The starting design was a 126-residue nanobody (VHH) that sat against a largely helical surface of its target, a bacterial DUF4287 domain-containing protein. Every structure and outcome here came from a model's prediction, not from an experiment.

Target sequence: MSTQPTAGPDTSPAPKGPASYFPSIERNHGRPIEHWIGLVREQHAAGTVKHGELVTWLKTEHGFGHGHATAVVAHTLGLIKAEA

Starting design: AVQLQASGGGFVQPGGSLRLSCAASGFTFSRYNMGWFRQAPGKEREFVSAITFYRGRTYYADSVKGRFTISRDNSKNTVYLQMNSLRAEDTATYYCARLTPYGYADYYDSSSYSVWGQGTQVTVSS

Predicted structure:
Amino acid sequence: MSTQPTAGPDTSPAPKGPASYFPSIERNHGRPIEHWIGLVREQHAAGTVKHGELVTWLKTEHGFGHGHATAVVAHTLGLIKAEA
Amino acid sequence: AVQLQASGGGFVQPGGSLRLSCAASGFTFSRYNMGWFRQAPGKEREFVSAITFYRGRTYYADSVKGRFTISRDNSKNTVYLQMNSLRAEDTATYYCARLTPYGYADYYDSSSYSVWGQGTQVTVSS
């Protein structure tokens, strides 16, 4: 299974906002960013809907630093809001 | 409304090529992982390929590796599947889908995809 082709045509711009943390999050935690987005979605669906609670959950349960947790939560809540 | 529209299917001889397109609307395409699945008559829907929103990482079923290439163009809200060296076994309806997982992402599992296109028929005739 190929992990990273070099021919991804439209991912060239530097990330902005929460996505600026994604490289270091993936490096520090050893999982694709989509893994963490999915876990936060699960917590949100189960009733943990407040930003601060989700941030604390990532920090407590998965050892996230505050900045990294805030970035994942902000991105994920933005997706959920756009889907509503 | 959230929609995915697949196109580009058709009839092709073995060894030939087709390019499938899937136009997305009603959501922020650049923030979602996308996938292609296929289903032949009498068979279960099976994973073909996926591409992530972050860094455009690609994944392929073993049966299509080296022959198919997934790509995306966020400026056109479109994901593509370039299919080369087609075989009779590639005959199927091809579906594009948007990944919206809860829990762990599983690119290979059709139950991890929440929005599906109608599909486009690919027929590889001998």
């Amino acid at each position: 299974m190929s992990t990273q082709p070099t021919a991804g045509p439209d991912t060239s711009p530097a990330p902005k906002g929460p996505a600026s943390y994604f490289p270091s999050i993936e490096r520090n935690h050893g999982r694709p960013i989509e893994h963490w987005i999915g876990l936060v979605r699960e917590q949100h669906a189960a009733g943990t809907v407040k930003h601060g609670e989700l941030v604390t959950w990532l920090k407590t349960e998965h050892g996230f630093g505050h900045g990294h947790a805030t970035a994942v939560v902000a991105h994920t809540l933005g997706l959920i809001k756009a889907e509503a | 409304a959230v929609q995915l529209q697949a196109s580009g299917g058709g009839f092709v001889q073995p060894g030939g090529s087709l390019r499938l397109s899937c136009a997305a609307s009603g959501f922020t395409f650049s923030r979602y992982n996308m996938g292609w699945f296929r289903q032949a008559p009498g068979k279960e829907r099976e994973f073909v390929s996926a591409i992530t929103f972050y860094r455009g990482r690609t994944y392929y079923a073993d049966s299509v590796k080296g022959r198919f290439t997934i790509s995306r163009d966020n400026s056109k809200n479109t994901v593509y599947l370039q299919m080369n060296s087609l075989r009779a076994e590639d005959t199927a309806t091809y579906y594009c889908a948007r990944l919206t997982p809860y829990g762990y992402a599983d690119y290979y599992d059709s139950s991890s995809y929440s929005v599906w296109g109608q599909g486009t028929q690919v027929t590889v005739s001998s």

Numbering is sequential along each chain and follows no antibody scheme. In CDR1, R31 and Y32 together covered target H75, L79 and E83, and N33 lay against target E34. In CDR2, T52, F53 and Y54 spread over a patch including target F22, I33, E34 and I37, while R57 formed a salt bridge with target E26. In CDR3, Y102 rested on target R41 and A45, G103 made a backbone-to-backbone hydrogen bond with target G38, and Y104 lay over target H35 and L39.

The first mutant assessed was A105H, in CDR3; it was predicted to underperform the starting design. Alanine had only grazed target E34, and with histidine the model could not place the binder reliably, perhaps because the ring was too bulky. The starting design remained the parent, meaning the best design so far, on which the next change was made.

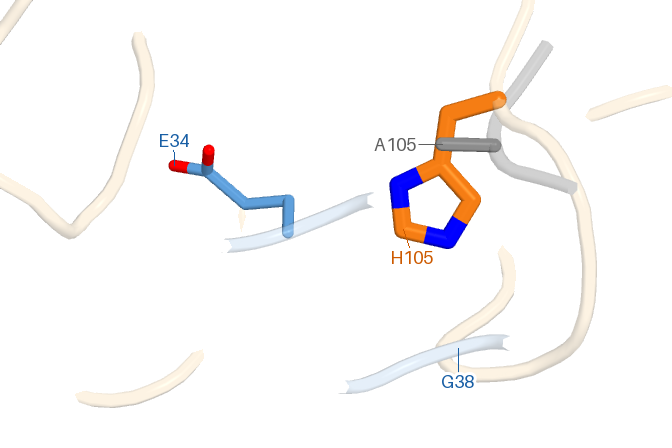
A105H beside target E34 and G38, with the old side chain in gray, the new one in orange and target residues in blue. Only one of the repeated predictions is pictured each time, with dashes for its possible hydrogen bonds; the text counts only contacts that most of the models share.

By the model's reckoning, the A105V mutant was a far stronger binder than the parent. Valine packed against target E34, suggesting that its two extra methyl groups filled a small gap left by alanine. Elsewhere, binder R55 gained a salt bridge with target E26, and binder Y54 came off target P23. This mutant became the parent.

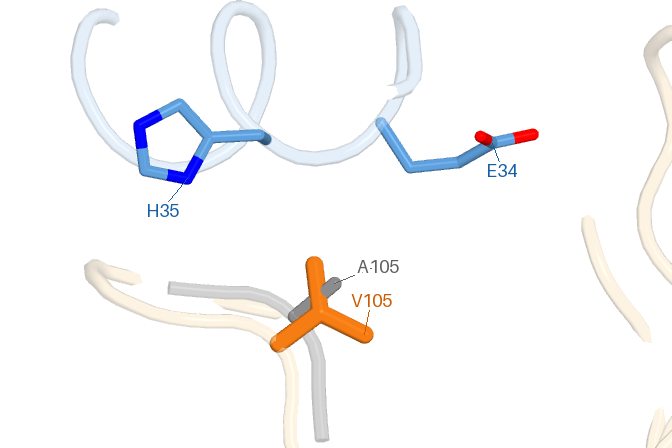
A105V with target E34 and H35.

One would expect the CDR2 mutant R57H to bind far more weakly than the parent. Arginine had paired with target E26, whereas the shorter, mostly neutral histidine found no lasting partner. The binder shifted, and new contacts with target P23, R41 and E42 apparently did not make up for the lost salt bridge.

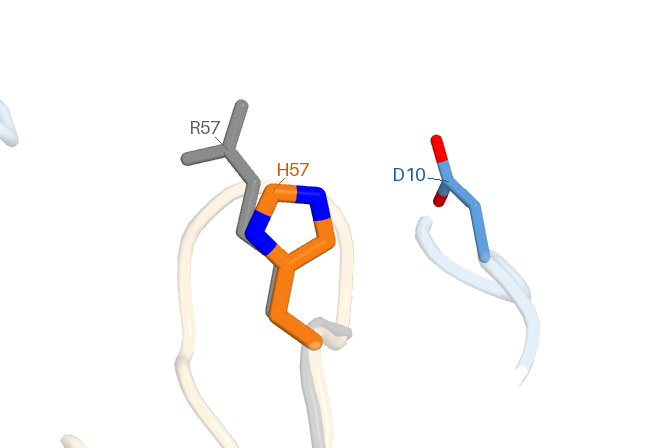
R57H with target D10, the old binder overlaid on the new pose.

After G103S, in CDR3, the binder showed a large predicted loss in affinity relative to the parent. Glycine had hydrogen-bonded to the backbone of target G38, and the serine mutant had no dependable binding mode. Backbones that approach this closely probably leave little room for a side chain.

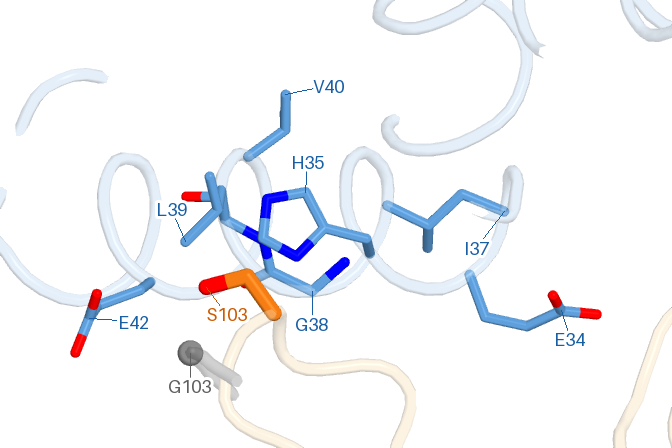
G103S overlaid on the parent's pose, with target residues including E34, G38 and L39.

When R98N was assessed, the binder was predicted to fall far short of the parent. This CDR3 arginine had only brushed target E83, yet asparagine left the binder's placement uncertain. So light a contact did not explain the loss, though the arginine's charge or its support of the loop may have mattered.

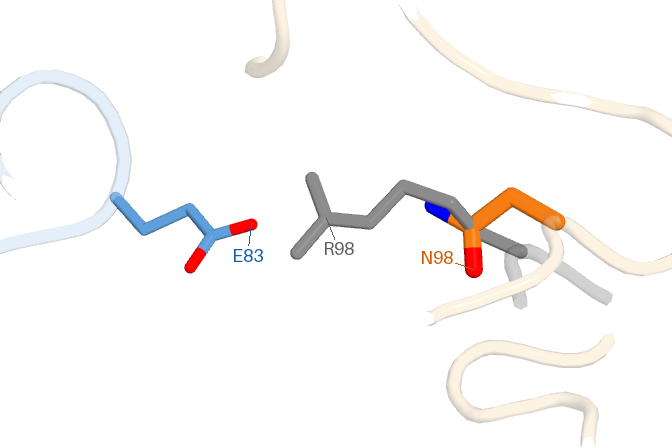
R98N with target E83.

The model rated the CDR3 mutant Y102T a much weaker binder than the parent. The tyrosine had lain across target R41 and A45, while threonine merely skimmed target G38, R41 and E42. The binder moved, separating its F53 from target E34 and its T100 from target R41. The broad aromatic ring probably helped to anchor the loop on this helix.

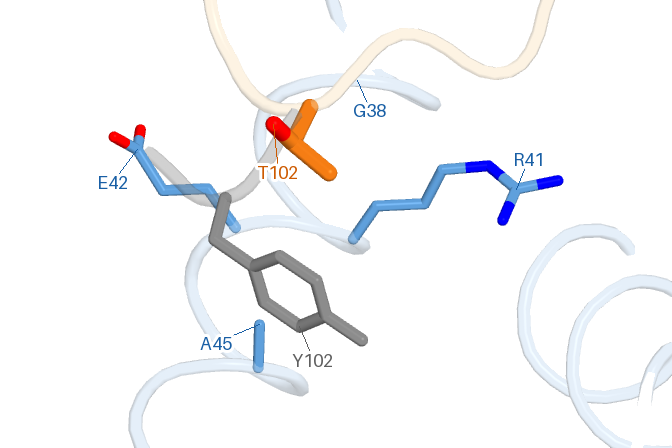
Y102T with target G38, R41, E42 and A45.

Y107N, further along CDR3, was expected to bind much less tightly than the parent. A faint contact between the tyrosine and target E34 disappeared with asparagine, and the pose shifted, bringing binder Y54 back onto target P23. The ring may have braced the loop, since its direct contact seemed too slight to account for the result.

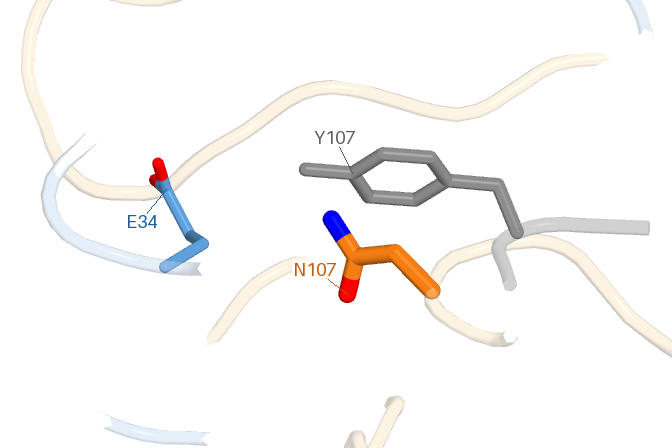
Y107N with target E34, the old binder overlaid on the new pose.

After R57M, computed affinity dropped far below the parent's. Methionine kept a long side chain at this CDR2 position but had no charge to pair with target E26, and no convincing complex emerged. Together with R57H, this suggested that the position needed positive charge as well as reach.

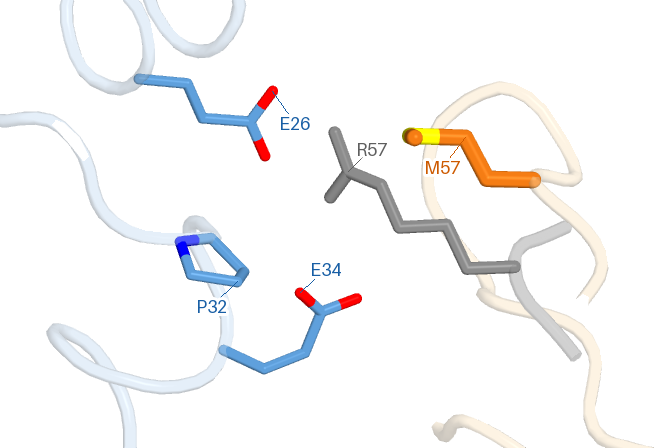
R57M with target E26, P32 and E34.

Assessed next, R55W was predicted to underperform the parent by a wide margin. The change replaced the other CDR2 arginine paired with target E26 by a bulky, neutral ring, and the model could not settle on a pose. Lost charge, added bulk or both could have been responsible.

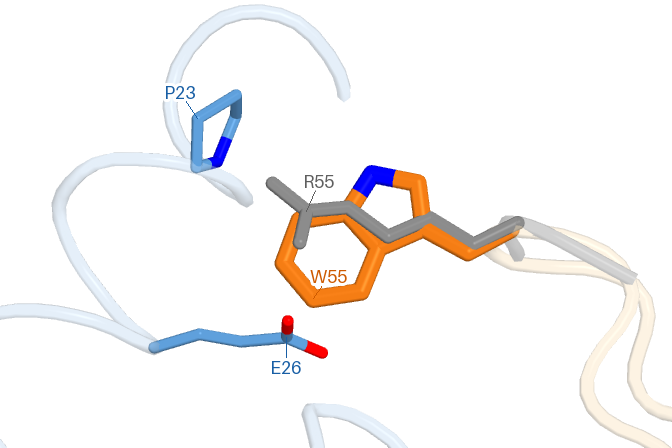
R55W overlaid on the parent's pose, with target P23 and E26.

By the model's estimate, R55G was a far weaker binder than the parent. Glycine gave up the salt bridge with target E26 and only grazed target P15, while the binder shifted and its T52 and F53 lost their packing on target E34. As glycine added no bulk, the missing arginine was the likelier common cause at this position.

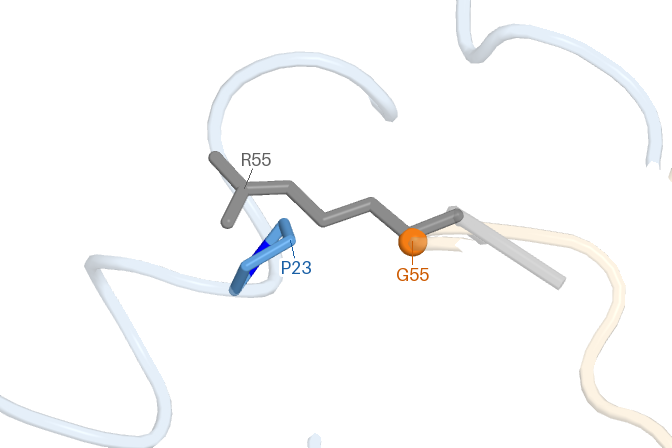
R55G with target P23, the old binder overlaid on the new pose.

One would expect T100Y, in CDR3, to hold the target far more weakly than the parent did. Threonine had rested against target R41, and with tyrosine no reliable placement was found. The large ring probably did not fit where the compact side chain had sat.

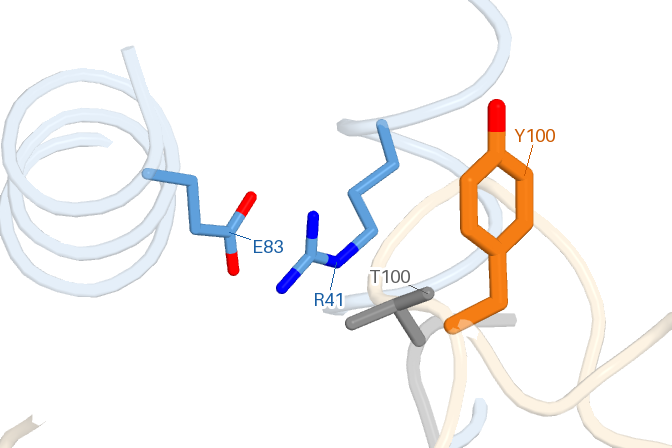
T100Y overlaid on the parent's pose, with target R41 and E83.

After D109S, predicted affinity was roughly level with the parent's. Neither aspartate nor serine kept up any contact with the target, so charge at this CDR3 position seemed to matter little. The change was not carried forward.

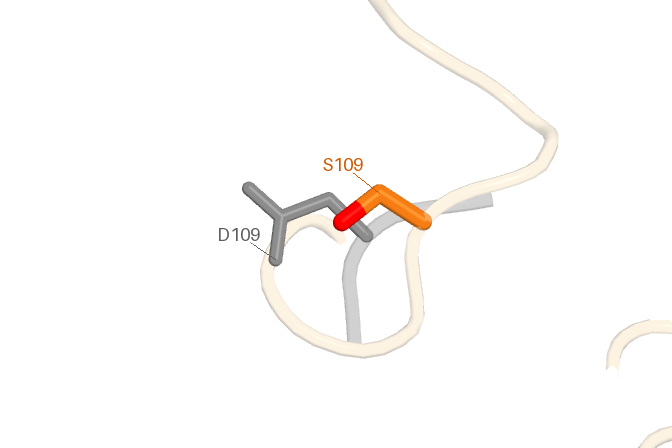
D109S, with no target residue near enough to draw.

On assessment, the CDR3 mutant P101A was predicted to outperform the parent. Proline and alanine both touched target G38 and R41 only lightly, so the contacts did not explain the gain. Removing proline's backbone constraint may have let the loop settle more comfortably. The new parent carried A105V+P101A.

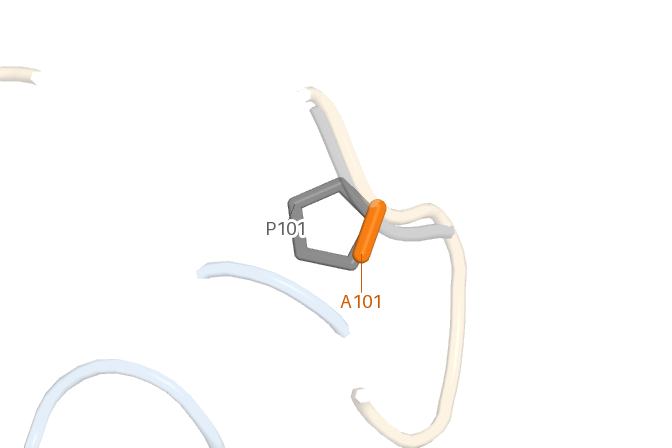
P101A, with no target residue near enough to draw.

The model reckoned T100D about as good a binder as this parent. Threonine's packing on target R41 gave way to an aspartate close to the like-charged target E83. Attraction to the nearby R41 might have offset that repulsion, and aspartate, unlike tyrosine, was close to threonine in size. The parent kept T100.

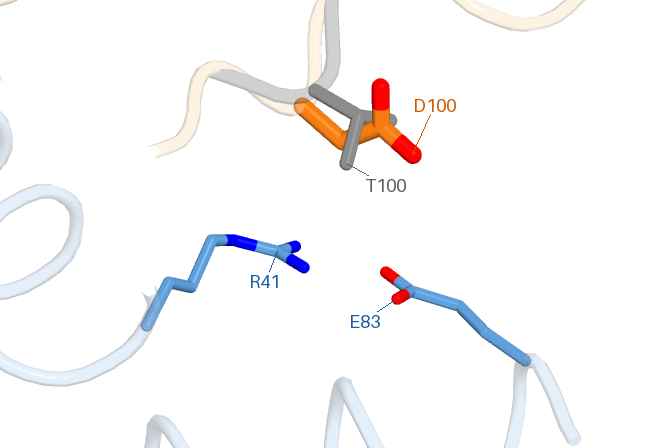
T100D with target R41 and E83.

G103K was expected to bind far more weakly than the parent. With lysine replacing the glycine bonded to target G38, the binder had no well-defined position on the target. A small side chain and a long one had now both fared poorly, pointing to a need for glycine's minimal size or its backbone freedom.

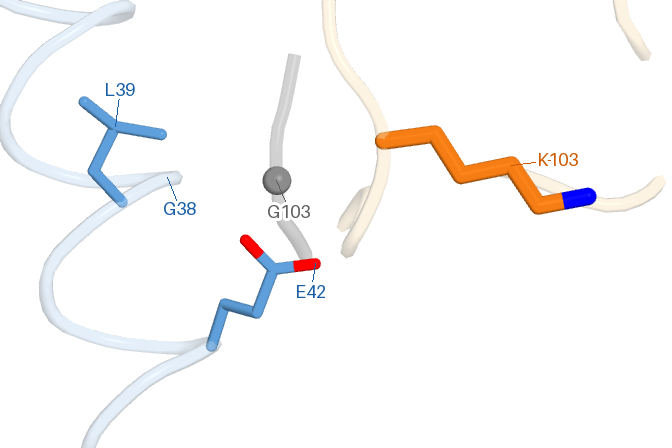
G103K overlaid on the parent's pose, with target G38, L39 and E42.

After N33P, in CDR1, the binder showed a predicted gain in affinity over the parent. The parent's asparagine only brushed target E34, as did proline, but the backbones of binder F53 and Y54 both gained hydrogen bonds to that glutamate. Proline may have acted indirectly, helping E34 to meet the neighbouring CDR2 loop. The parent became A105V+P101A+N33P.

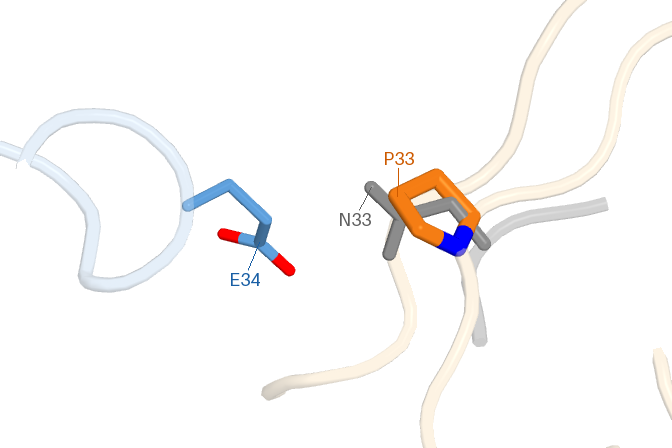
N33P with target E34.

R55G was assessed again on this parent and was predicted to underperform it. Glycine made no lasting contact, the salt bridge from this position to target E26 vanished, and binder Y54 lost its backbone bond to target E34. Binder R57 gained packing on target P32 and a salt bridge with E34, and Y54 reached target P23, which may have cushioned the loss.

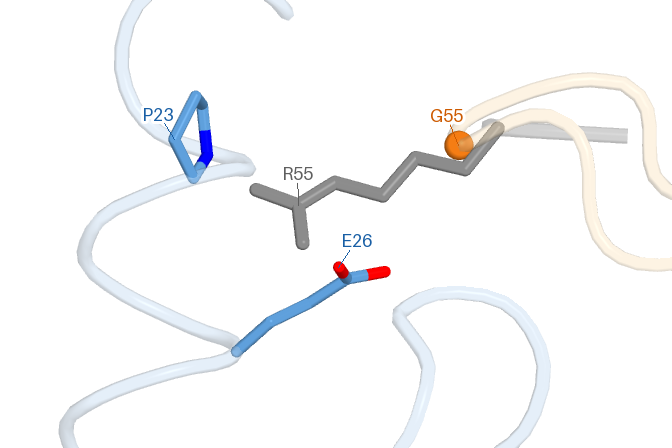
R55G with target P23 and E26.

In the model's view, Y102W was a much weaker binder than the parent. Tryptophan stayed on target R41 but exchanged target A45 for E42, and binder V105 lost its packing on target E34. Since the smaller threonine had also done poorly, the site appeared to suit tyrosine's particular size and shape.

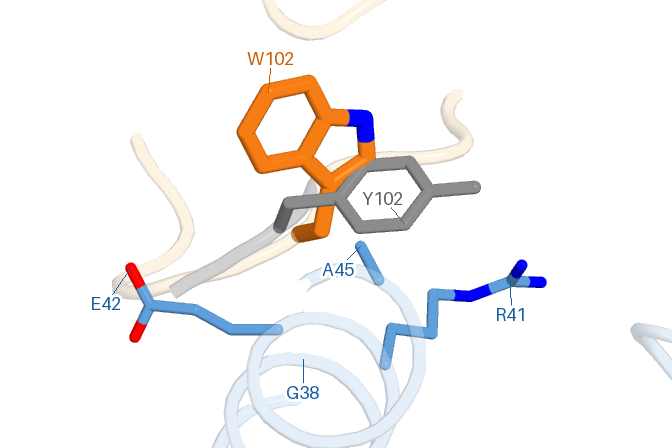
Y102W with target G38, R41, E42 and A45.

One would expect Y107Q to bind far less tightly than the parent. Glutamine, like asparagine before it, lost the tyrosine's glancing contact with target E34. Neither amide could stand in for the ring, which again suggested a role in supporting CDR3 that the contacts did not reveal.

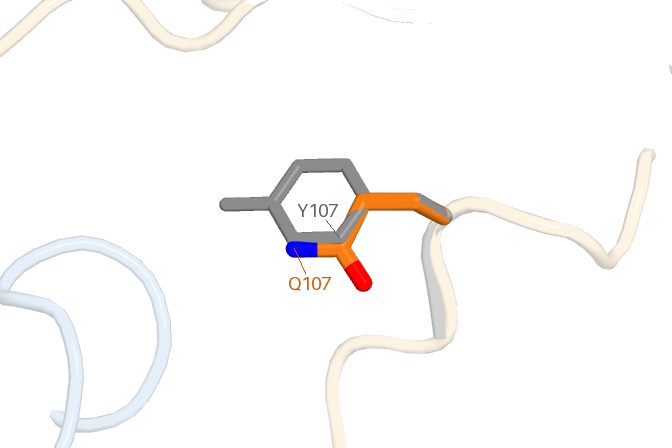
Y107Q, the old binder overlaid on the new pose, with no target residue near enough to draw.

The best design overall was A105V+P101A+N33P. It was predicted to bind far more strongly than the starting design, and its interface was modelled with confidence.

Final design: AVQLQASGGGFVQPGGSLRLSCAASGFTFSRYPMGWFRQAPGKEREFVSAITFYRGRTYYADSVKGRFTISRDNSKNTVYLQMNSLRAEDTATYYCARLTAYGYVDYYDSSSYSVWGQGTQVTVSS

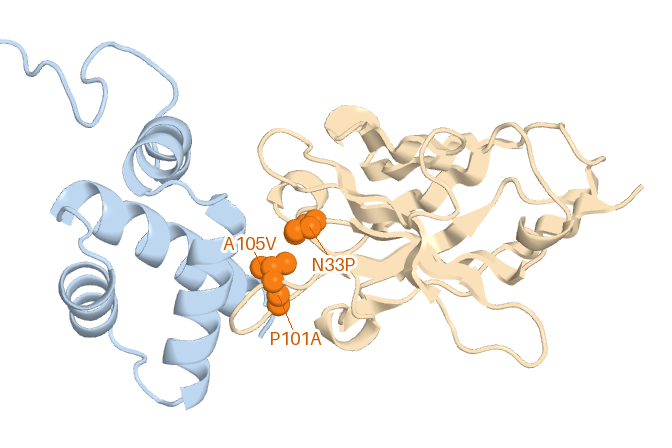
The final complex, with the target in pale blue, the binder in pale orange and the side chains that differ from the start as orange spheres.

Against this target, the predictions favored aromatic side chains laid on the helices, with positive charge facing target E26. In CDR2, that meant F53 and Y54 over the hydrophobic patch around target F22 and I33, their backbones bonded to target E34, and arginines at both 55 and 57. In CDR3, it meant tyrosine at 102 on target R41 and A45, glycine at 103 against target G38, and a compact, hydrophobic valine at 105 on target E34. Binder R31, Y32, T52 and Y104 also lined the interface but were never varied.

The predictions also favored binder P33, R98, A101 and Y107, although each made only light contact with the target. Aspartate at 100 and serine at 109 were tolerated without benefit. They weighed against removing either CDR2 arginine, adding a side chain at 103, putting an aromatic ring at 100 or 105, shrinking or enlarging Y102, and replacing R98 or Y107 with an amide.